A flat protein surface offers few pockets, so a binder must assemble its grip from patches of nonpolar contact while finding partners for the polar groups it covers. Here a 71-residue, three-helix minibinder faces that problem on the β-sheet of a ferroxidase from Steinernema, possibly one domain of the full protein. All structures and effects on binding below come from computation, not experiment.

Target: MLAATSRLVLRAVQPTLLRSSASAGPSRAYSIATSTDKPTVIQFEKQCEDSLHRITDYLDTFPEWLDCHTEFDINFAMGVITAKISPEVGTYVINKQSPNLQIWLSSPKSGPKRYDLVGNKWVYSHDNVSLDELLTKELRSIYKTDKIDFTEHI

Starting binder: QYPELEGMNPAEQLEMLKFIQLHRVVQFATSRTKASARDIVMRVMEANAGLKTAEDVYRAAEELIEEYARQ

In silico complex, binder last:
């Protein structure tokens, strides 16, 4: 998959305004008949920061219980996770994208994806696979184990 | 071709390009040098700051890759 993509001429897309008050748990519905609307900036920032820290923390445990390459290295700084798995597998990059209220992923296996916050999950709209599902599937394949599970670490 | 790039406006496309090139530089530099991923990310973000064209983003990434290749 090649990364050359800027040839498309597209109109500007800005995050739409969002309600400032969060309802508890359920996604239903006060003026939220548009609850598929983007999160507020405050909701996004908190959830994204929490998610990136949980992903980082979980990845940091891998050398304790998986056969990690000696070059395995996880870093989180300035809203960017870099997760070098090995020279052969490559490096995952996961980035906060506040203007879009998204998390962006560049996977060495499946390429770039943009994730929207839907409820408490980060969802890729083209296939509705969440970020935790993608990371779980790919890293299970890399490490040949069913014990990796990002569900509670997203 | 990345389906998620359809429907992006030009400013979003430029930011996605910066992100793709960040990944490319990180992948190259961490495989070839002892530079920390944190330092590489900071350098790429600094190099991309204020860039307004795809050409400049590609050039900045190539320049960093060439620099890391010499280490």
């Amino acid at each position: 998959m090649l990364a050359a993509t800027s040839r498309l001429v597209l109109r500007a897309v800005q995050p739409t305004l969002l309600r400032s008050s969060a309802s508890a748990g359920p996604s239903r519905a006060y003026s939220i008949a548009t609850s598929t609307d983007k999160p507020t900036v405050i909701q996004f920032e908190k959830q994204c920061e929490d998610s990136l820290h949980r992903i980082t923390d979980y990845l940091d445990t891998f050398p304790e219980w998986l056969d990690c390459h000696t070059e395995f290295d996880i870093n989180f700084a300035m809203g960017v996770i870099t997760a070098k798995i090995s020279p052969e597998v490559g490096t995952y990059v996961i980035n906060k994208q506040s203007p879009n209220l998204q998390i962006w992923l560049s996977s060495p296996k499946s390429g770039p994806k943009r994730y929207d916050l839907v409820g408490n999950k980060w969802v890729y709209s083209h296939d509705n696979v969440s970020l935790d599902e993608l990371l779980t599937k790919e890293l299970r394949s890399i490490y040949k184990t069913d014990k990796i599970d990002f569900t509670e670490h997203i | 071709q990345y389906p998620e790039l359809e429907g992006m406006n030009p400013a979003e496309q430029l930011e996605m390009l910066k992100f793709i090139q960040l990944h490319r530089v990180v992948q190259f530099a961490t495989s070839r040098t002892k530079a920390s991923a944190r330092d590489i990310v900071m350098r790429v973000m600094e190099a991309n700051a204020g860039l307004k064209t795809a050409e400049d983003v590609y050039r900045a990434a190539e320049e960093l890759i060439e620099e890391y290749a010499r280490q």

Binder helix 1 lies across the sheet, with F19 against target W104 and H23 hydrogen-bonded to target S106. Helix 2 and the N-terminal loop flank it. Each candidate is compared with the baseline, the best design so far. Residues belong to the binder unless marked as the target's.

Do Y2->D, V26->R and A54->V compromise recognition of the target?

Prediction: Yes, recognition is compromised. In helix 1, V26 only grazes target T82 and T91, whereas arginine reaches target V93 and hydrogen-bonds to target S106 and the T91 backbone. However, the binder shifts, Q27 loses its own bond to that backbone, and loop position 2 leaves target P112. Position 54, in helix 3, makes no lasting contact either way. The new bonds may simply displace a useful one. The baseline stands.

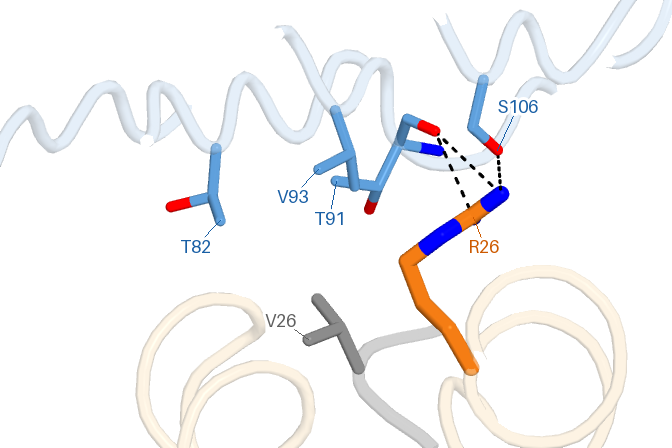
V26->R near target T82, T91, V93 and S106, with the old side chain gray, the new one orange and target residues blue. Each close-up shows one of several predicted models, with close polar atoms joined by dashes; the text goes by what most predictions agree on, which may be fewer bonds.

With L5->F, does the binder become less sticky toward the target?

Prediction: No, it becomes stickier. Neither side chain at this loop position holds a steady contact, so the effect may be indirect. The binder resettles, the E6 backbone bonds to target R114, M8 meets target W104, and L22 meets target V93. F5 joins the baseline.

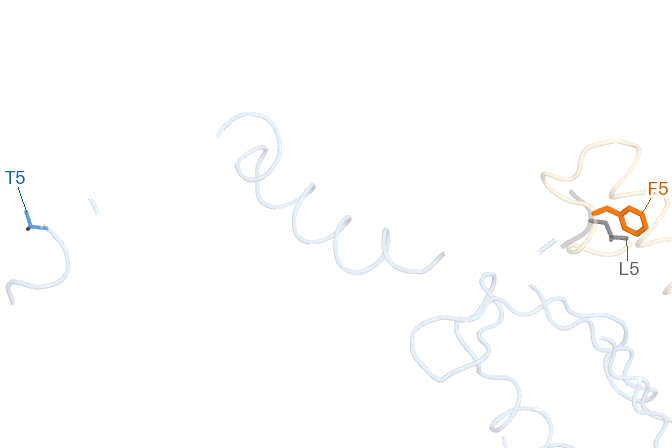
L5->F beside target T5.

Which direction does binding move with T30->S, K34->G and R38->M?

Prediction: Upward. In helix 2, R38 touches only target N75, while methionine spreads over target N75, F76, A77, V80 and T82. A flexible, uncharged chain plausibly suits this largely nonpolar patch. S30, in helix 1, keeps threonine's hydrogen bonds to target K84 and T91, and loop residue G34 gives up a salt bridge to target E71. Credit cannot be divided, and all three carry forward.

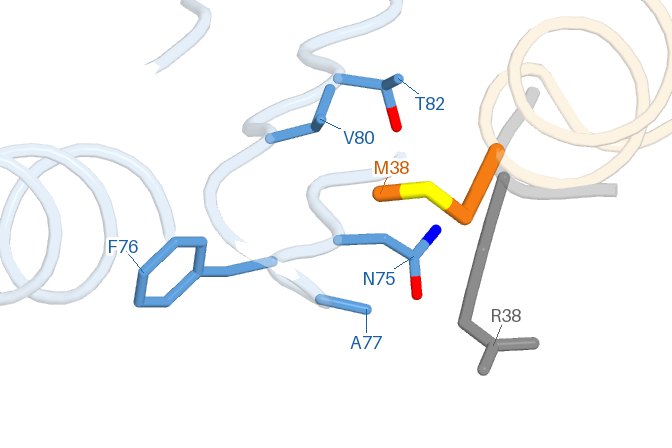
R38->M with target N75, F76, A77, V80 and T82.

How is the thermodynamic favourability of binding affected by E6->D, E15->D and M45->R?

Prediction: It is essentially unaffected. Loop residue D6 keeps the backbone bond to target R114 and adds target H126, while D15 in helix 1 settles against target W104. In helix 2, R45 trades packing against target V80 for hydrogen bonds to target N95 and the M78 backbone. Such bonds may only repay the cost of shedding water. The baseline stays.

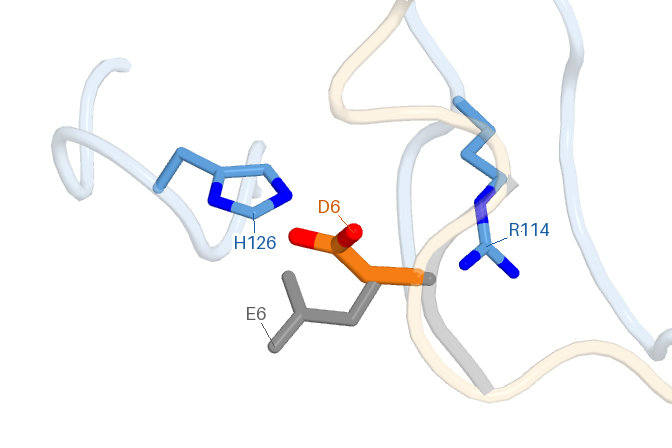
E6->D with target R114 and H126.

Could L22->M and R32->G weaken the interaction?

Prediction: Unlikely; it should stay similar. Both sit in helix 1. Methionine covers target V93 as leucine does, and position 32 has no steady partner before or after. Neither replacement is kept.

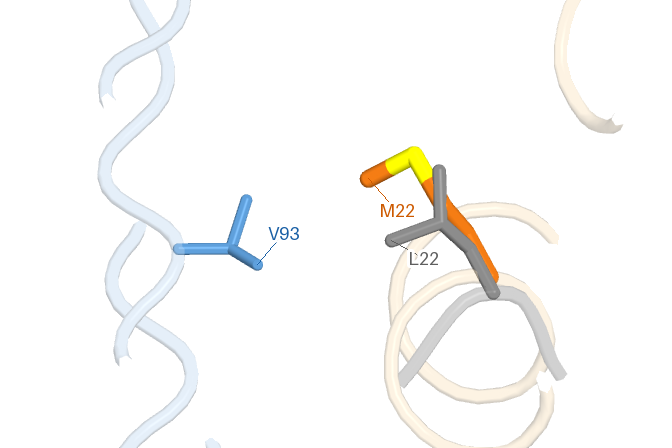
L22->M against target V93.

Is recognition compromised by E6->Q, V26->L and S30->D?

Prediction: Yes, it suffers. In helix 1, D30 adds a salt bridge to target K84, and L26 retains valine's contact with target T91. But loop residue Q6 loses the backbone bond to target R114, and Q27 again loses its bond to the target T91 backbone. The new charge pair apparently cannot offset these losses, and the baseline holds.

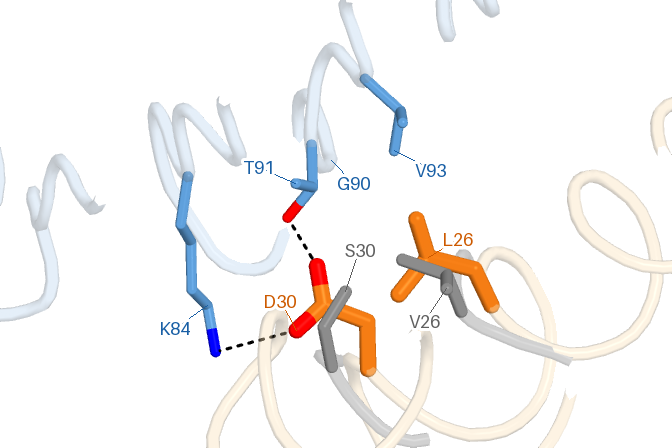
S30->D and V26->L among target K84, G90, T91 and V93.

Does the binder become less sticky with Y2->L and Q27->V?

Prediction: Yes, far less sticky. Loop residue L2 still touches target P112. In helix 1, however, valine lacks glutamine's reach and amide, and it loses both the bond to the target T91 backbone and contact with target P108. The binder moves, and S30 also releases target T91. Position 27 is the likelier cause, though it is not tested alone. Both are discarded.

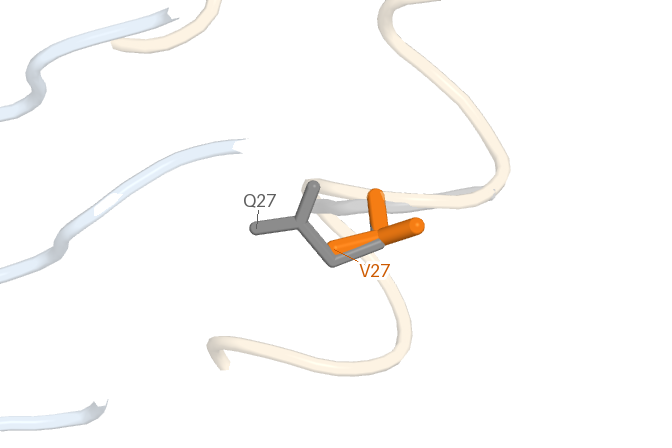
Q27->V, with the old binder laid onto the new pose and no target residue near enough to draw.

Which way does binding move with M8->D and A37->T?

Prediction: Downward. Loop residue M8 lies against target W104 and R114, whereas aspartate keeps only R114, through a salt bridge. The binder shifts and E6 loses its backbone bond. In helix 2, T37 touches target T82 as alanine does. Covering the tryptophan may be worth more than pairing charges. The baseline remains.

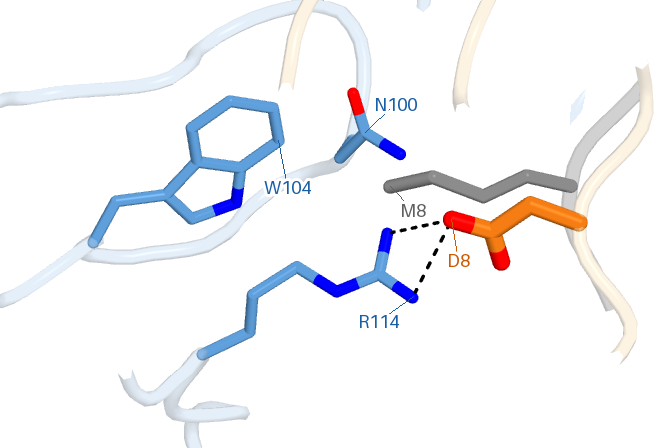
M8->D near target N100, W104 and R114.

What do E6->D, F19->M and M38->W do to the favourability of binding?

Prediction: It goes down sharply. M19 keeps the helix 1 contacts with target W104, L105 and S106 and adds target V93, but lacks a flat ring. Bulky W38 in helix 2 loses target F76. The binder shifts, and both D6 and E4 lose backbone bonds to target R114. Since D6 appears earlier in a neutral candidate, poor fit at 19 or 38 seems more likely. None is retained.

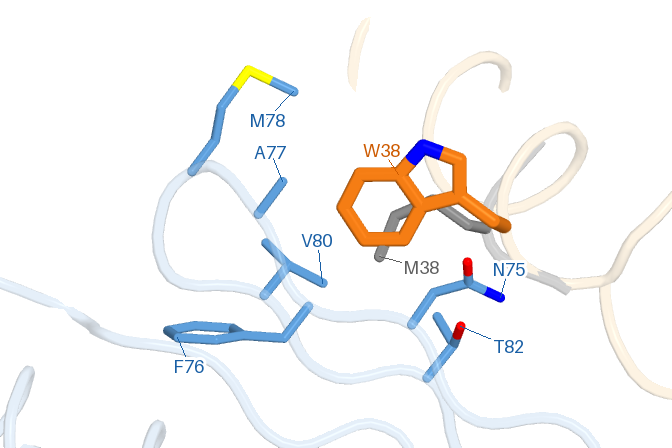
M38->W over target N75, F76, A77, M78, V80 and T82.

Could Y2->F weaken the interaction?

Prediction: Unlikely; it should stay similar. Without its hydroxyl, this loop residue no longer rests steadily on target P112, which suggests that the contact is dispensable. The baseline keeps Y2.

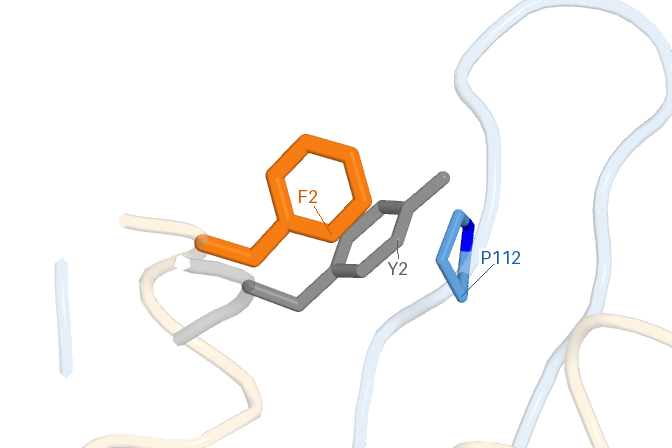
Y2->F near target P112.

Do F19->L and A37->L compromise recognition?

Prediction: Yes, severely. In helix 1, leucine still touches target W104, L105 and S106. In helix 2, the larger L37 meets target K84 instead of T82. The binder repositions, and loop residues P3 and E4 lose contacts. Both candidates lacking F19 fare very poorly, hinting that its ring matters, but each has other replacements. The baseline is unchanged.

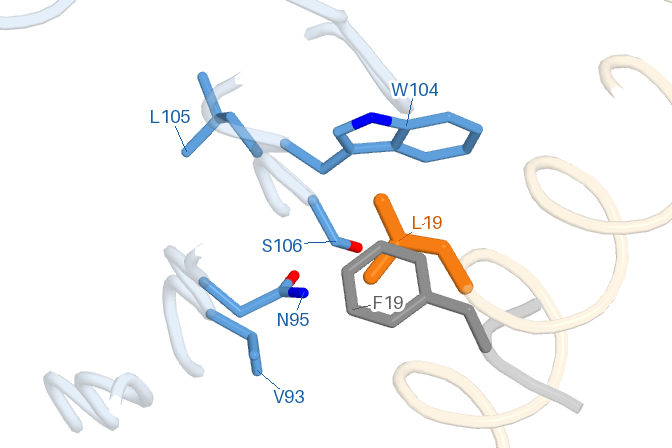
F19->L with target V93, N95, W104, L105 and S106.

With E4->M and M16->Q, is the binder less sticky?

Prediction: Yes, less sticky. Loop residue E4 touches target P112 and K113, and hydrogen-bonds to target Y124 and, through its own backbone, target R114. Methionine keeps none of this. In helix 1, polar Q16 only brushes the target W104 ring that M16 covers, and M8 loses it too. Either replacement could be responsible, and neither is adopted.

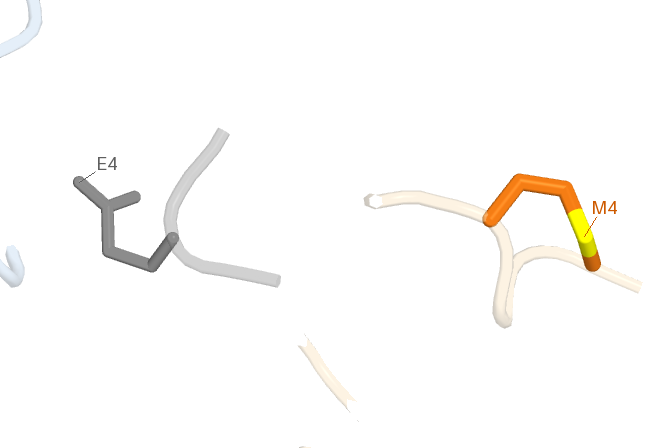
E4->M, with the old binder laid onto the new pose and no target residue within drawing range.

In which direction do P3->D and Q21->L move binding?

Prediction: Upward. Loop position 3 leaves target H126 and only skims target T16. In helix 1, where Q21 has no steady partner, leucine meets target V13. The binder shifts, and Q13 gains target L17. A more hydrophobic face plausibly helps engage the target's N-terminal segment, although the two effects are not separated. Both enter the baseline.

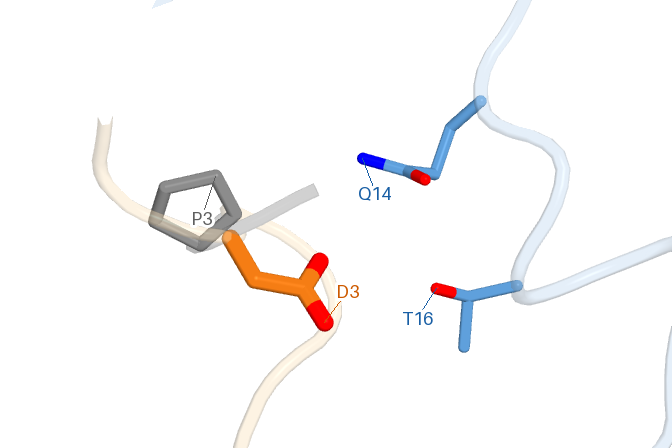
P3->D near target Q14 and T16, with the old binder laid onto the new pose.

How does E62->P affect the favourability of binding?

Prediction: It falls steeply. E62, in helix 3, rests against target S6 and L10, while proline holds neither. Proline lacks a backbone NH and probably distorts the helix, consistent with a shifted pose and lost contacts as distant as E4 and M8. E62 stays.

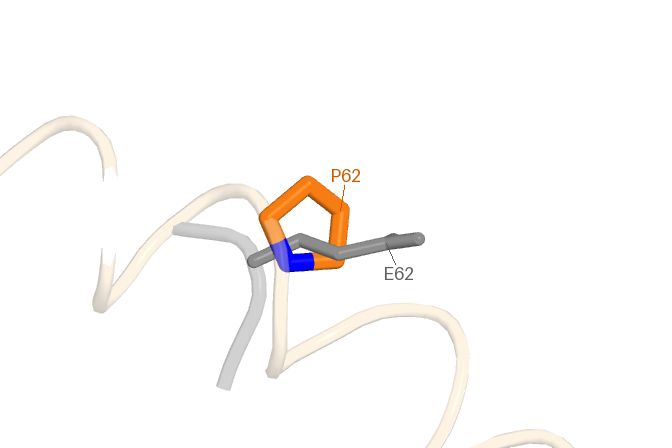
E62->P, with the old binder laid onto the new pose and no target residue close enough to show.

Could I65->M weaken the interaction?

Prediction: Yes, it likely does. Methionine keeps this helix 3 position's contacts with target S6 and V9 and adds target L10. Yet Q13, I20 and F28 lose target L17, V13 and V9, respectively. Compact, branched isoleucine may seat the target's N-terminal segment better, and it is retained.

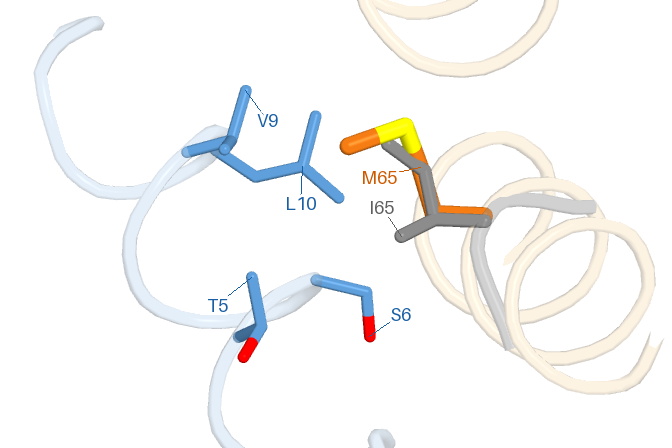
I65->M with target T5, S6, V9 and L10.

Do L21->Q, Y58->R and I65->M compromise recognition?

Prediction: Yes, recognition declines. Q21 in helix 1 loses target V13, while R58 and M65 in helix 3 lose target L10, S6 and V9 as the binder moves. Polar replacements probably suit this greasy segment poorly, though M65 is already unfavourable alone. The baseline stands.

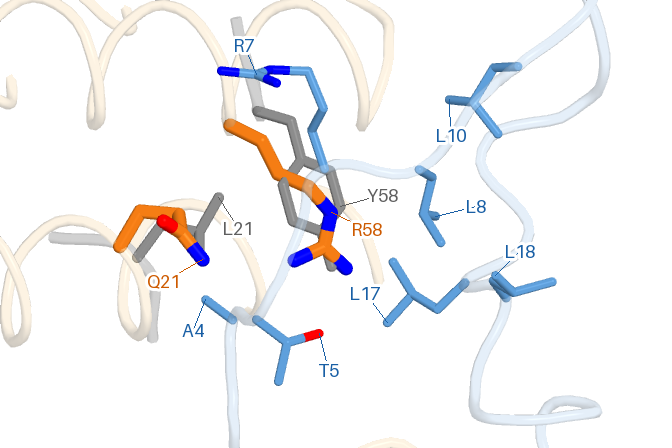
Y58->R and L21->Q near target R7, L8, L10, L17 and L18.

The best design carries P3->D, L5->F, Q21->L, T30->S, K34->G and R38->M. It is predicted to bind far better than the start, with a confidently modelled interface.

Final binder: QYDEFEGMNPAEQLEMLKFILLHRVVQFASSRTGASAMDIVMRVMEANAGLKTAEDVYRAAEELIEEYARQ

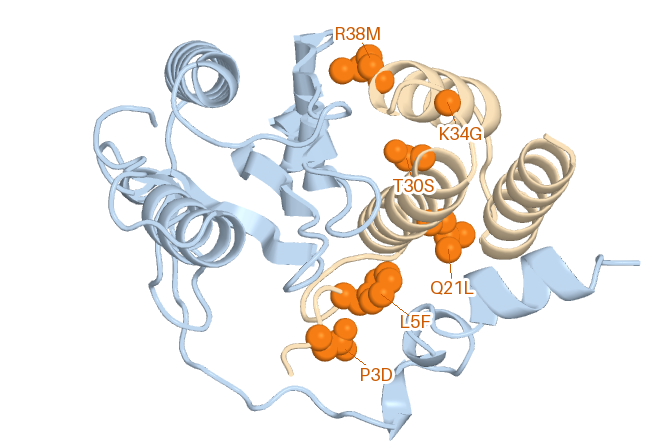
The final complex, with the target pale blue, the binder pale orange and side chains that differ from the start as orange spheres.

The predictions favour nonpolar cover on the target's sheet: aromatic F19 and methionines 8 and 16 around target W104, flexible M38 over target N75 to T82, and a small residue at 37. They favour keeping the polar anchors, with Q27 bonded to the target T91 backbone and E4 and E6 holding target R114. H23 also bonds to target S106, though it is never varied. For the target's N-terminal segment, they favour hydrophobic F5, L21, Y58 and branched I65, with helix 3 intact. Many of these preferences rest on grouped replacements. They argue against proline at 62, methionine at 65, and new salt bridges or hydrogen bonds bought at the expense of existing packing and backbone bonds.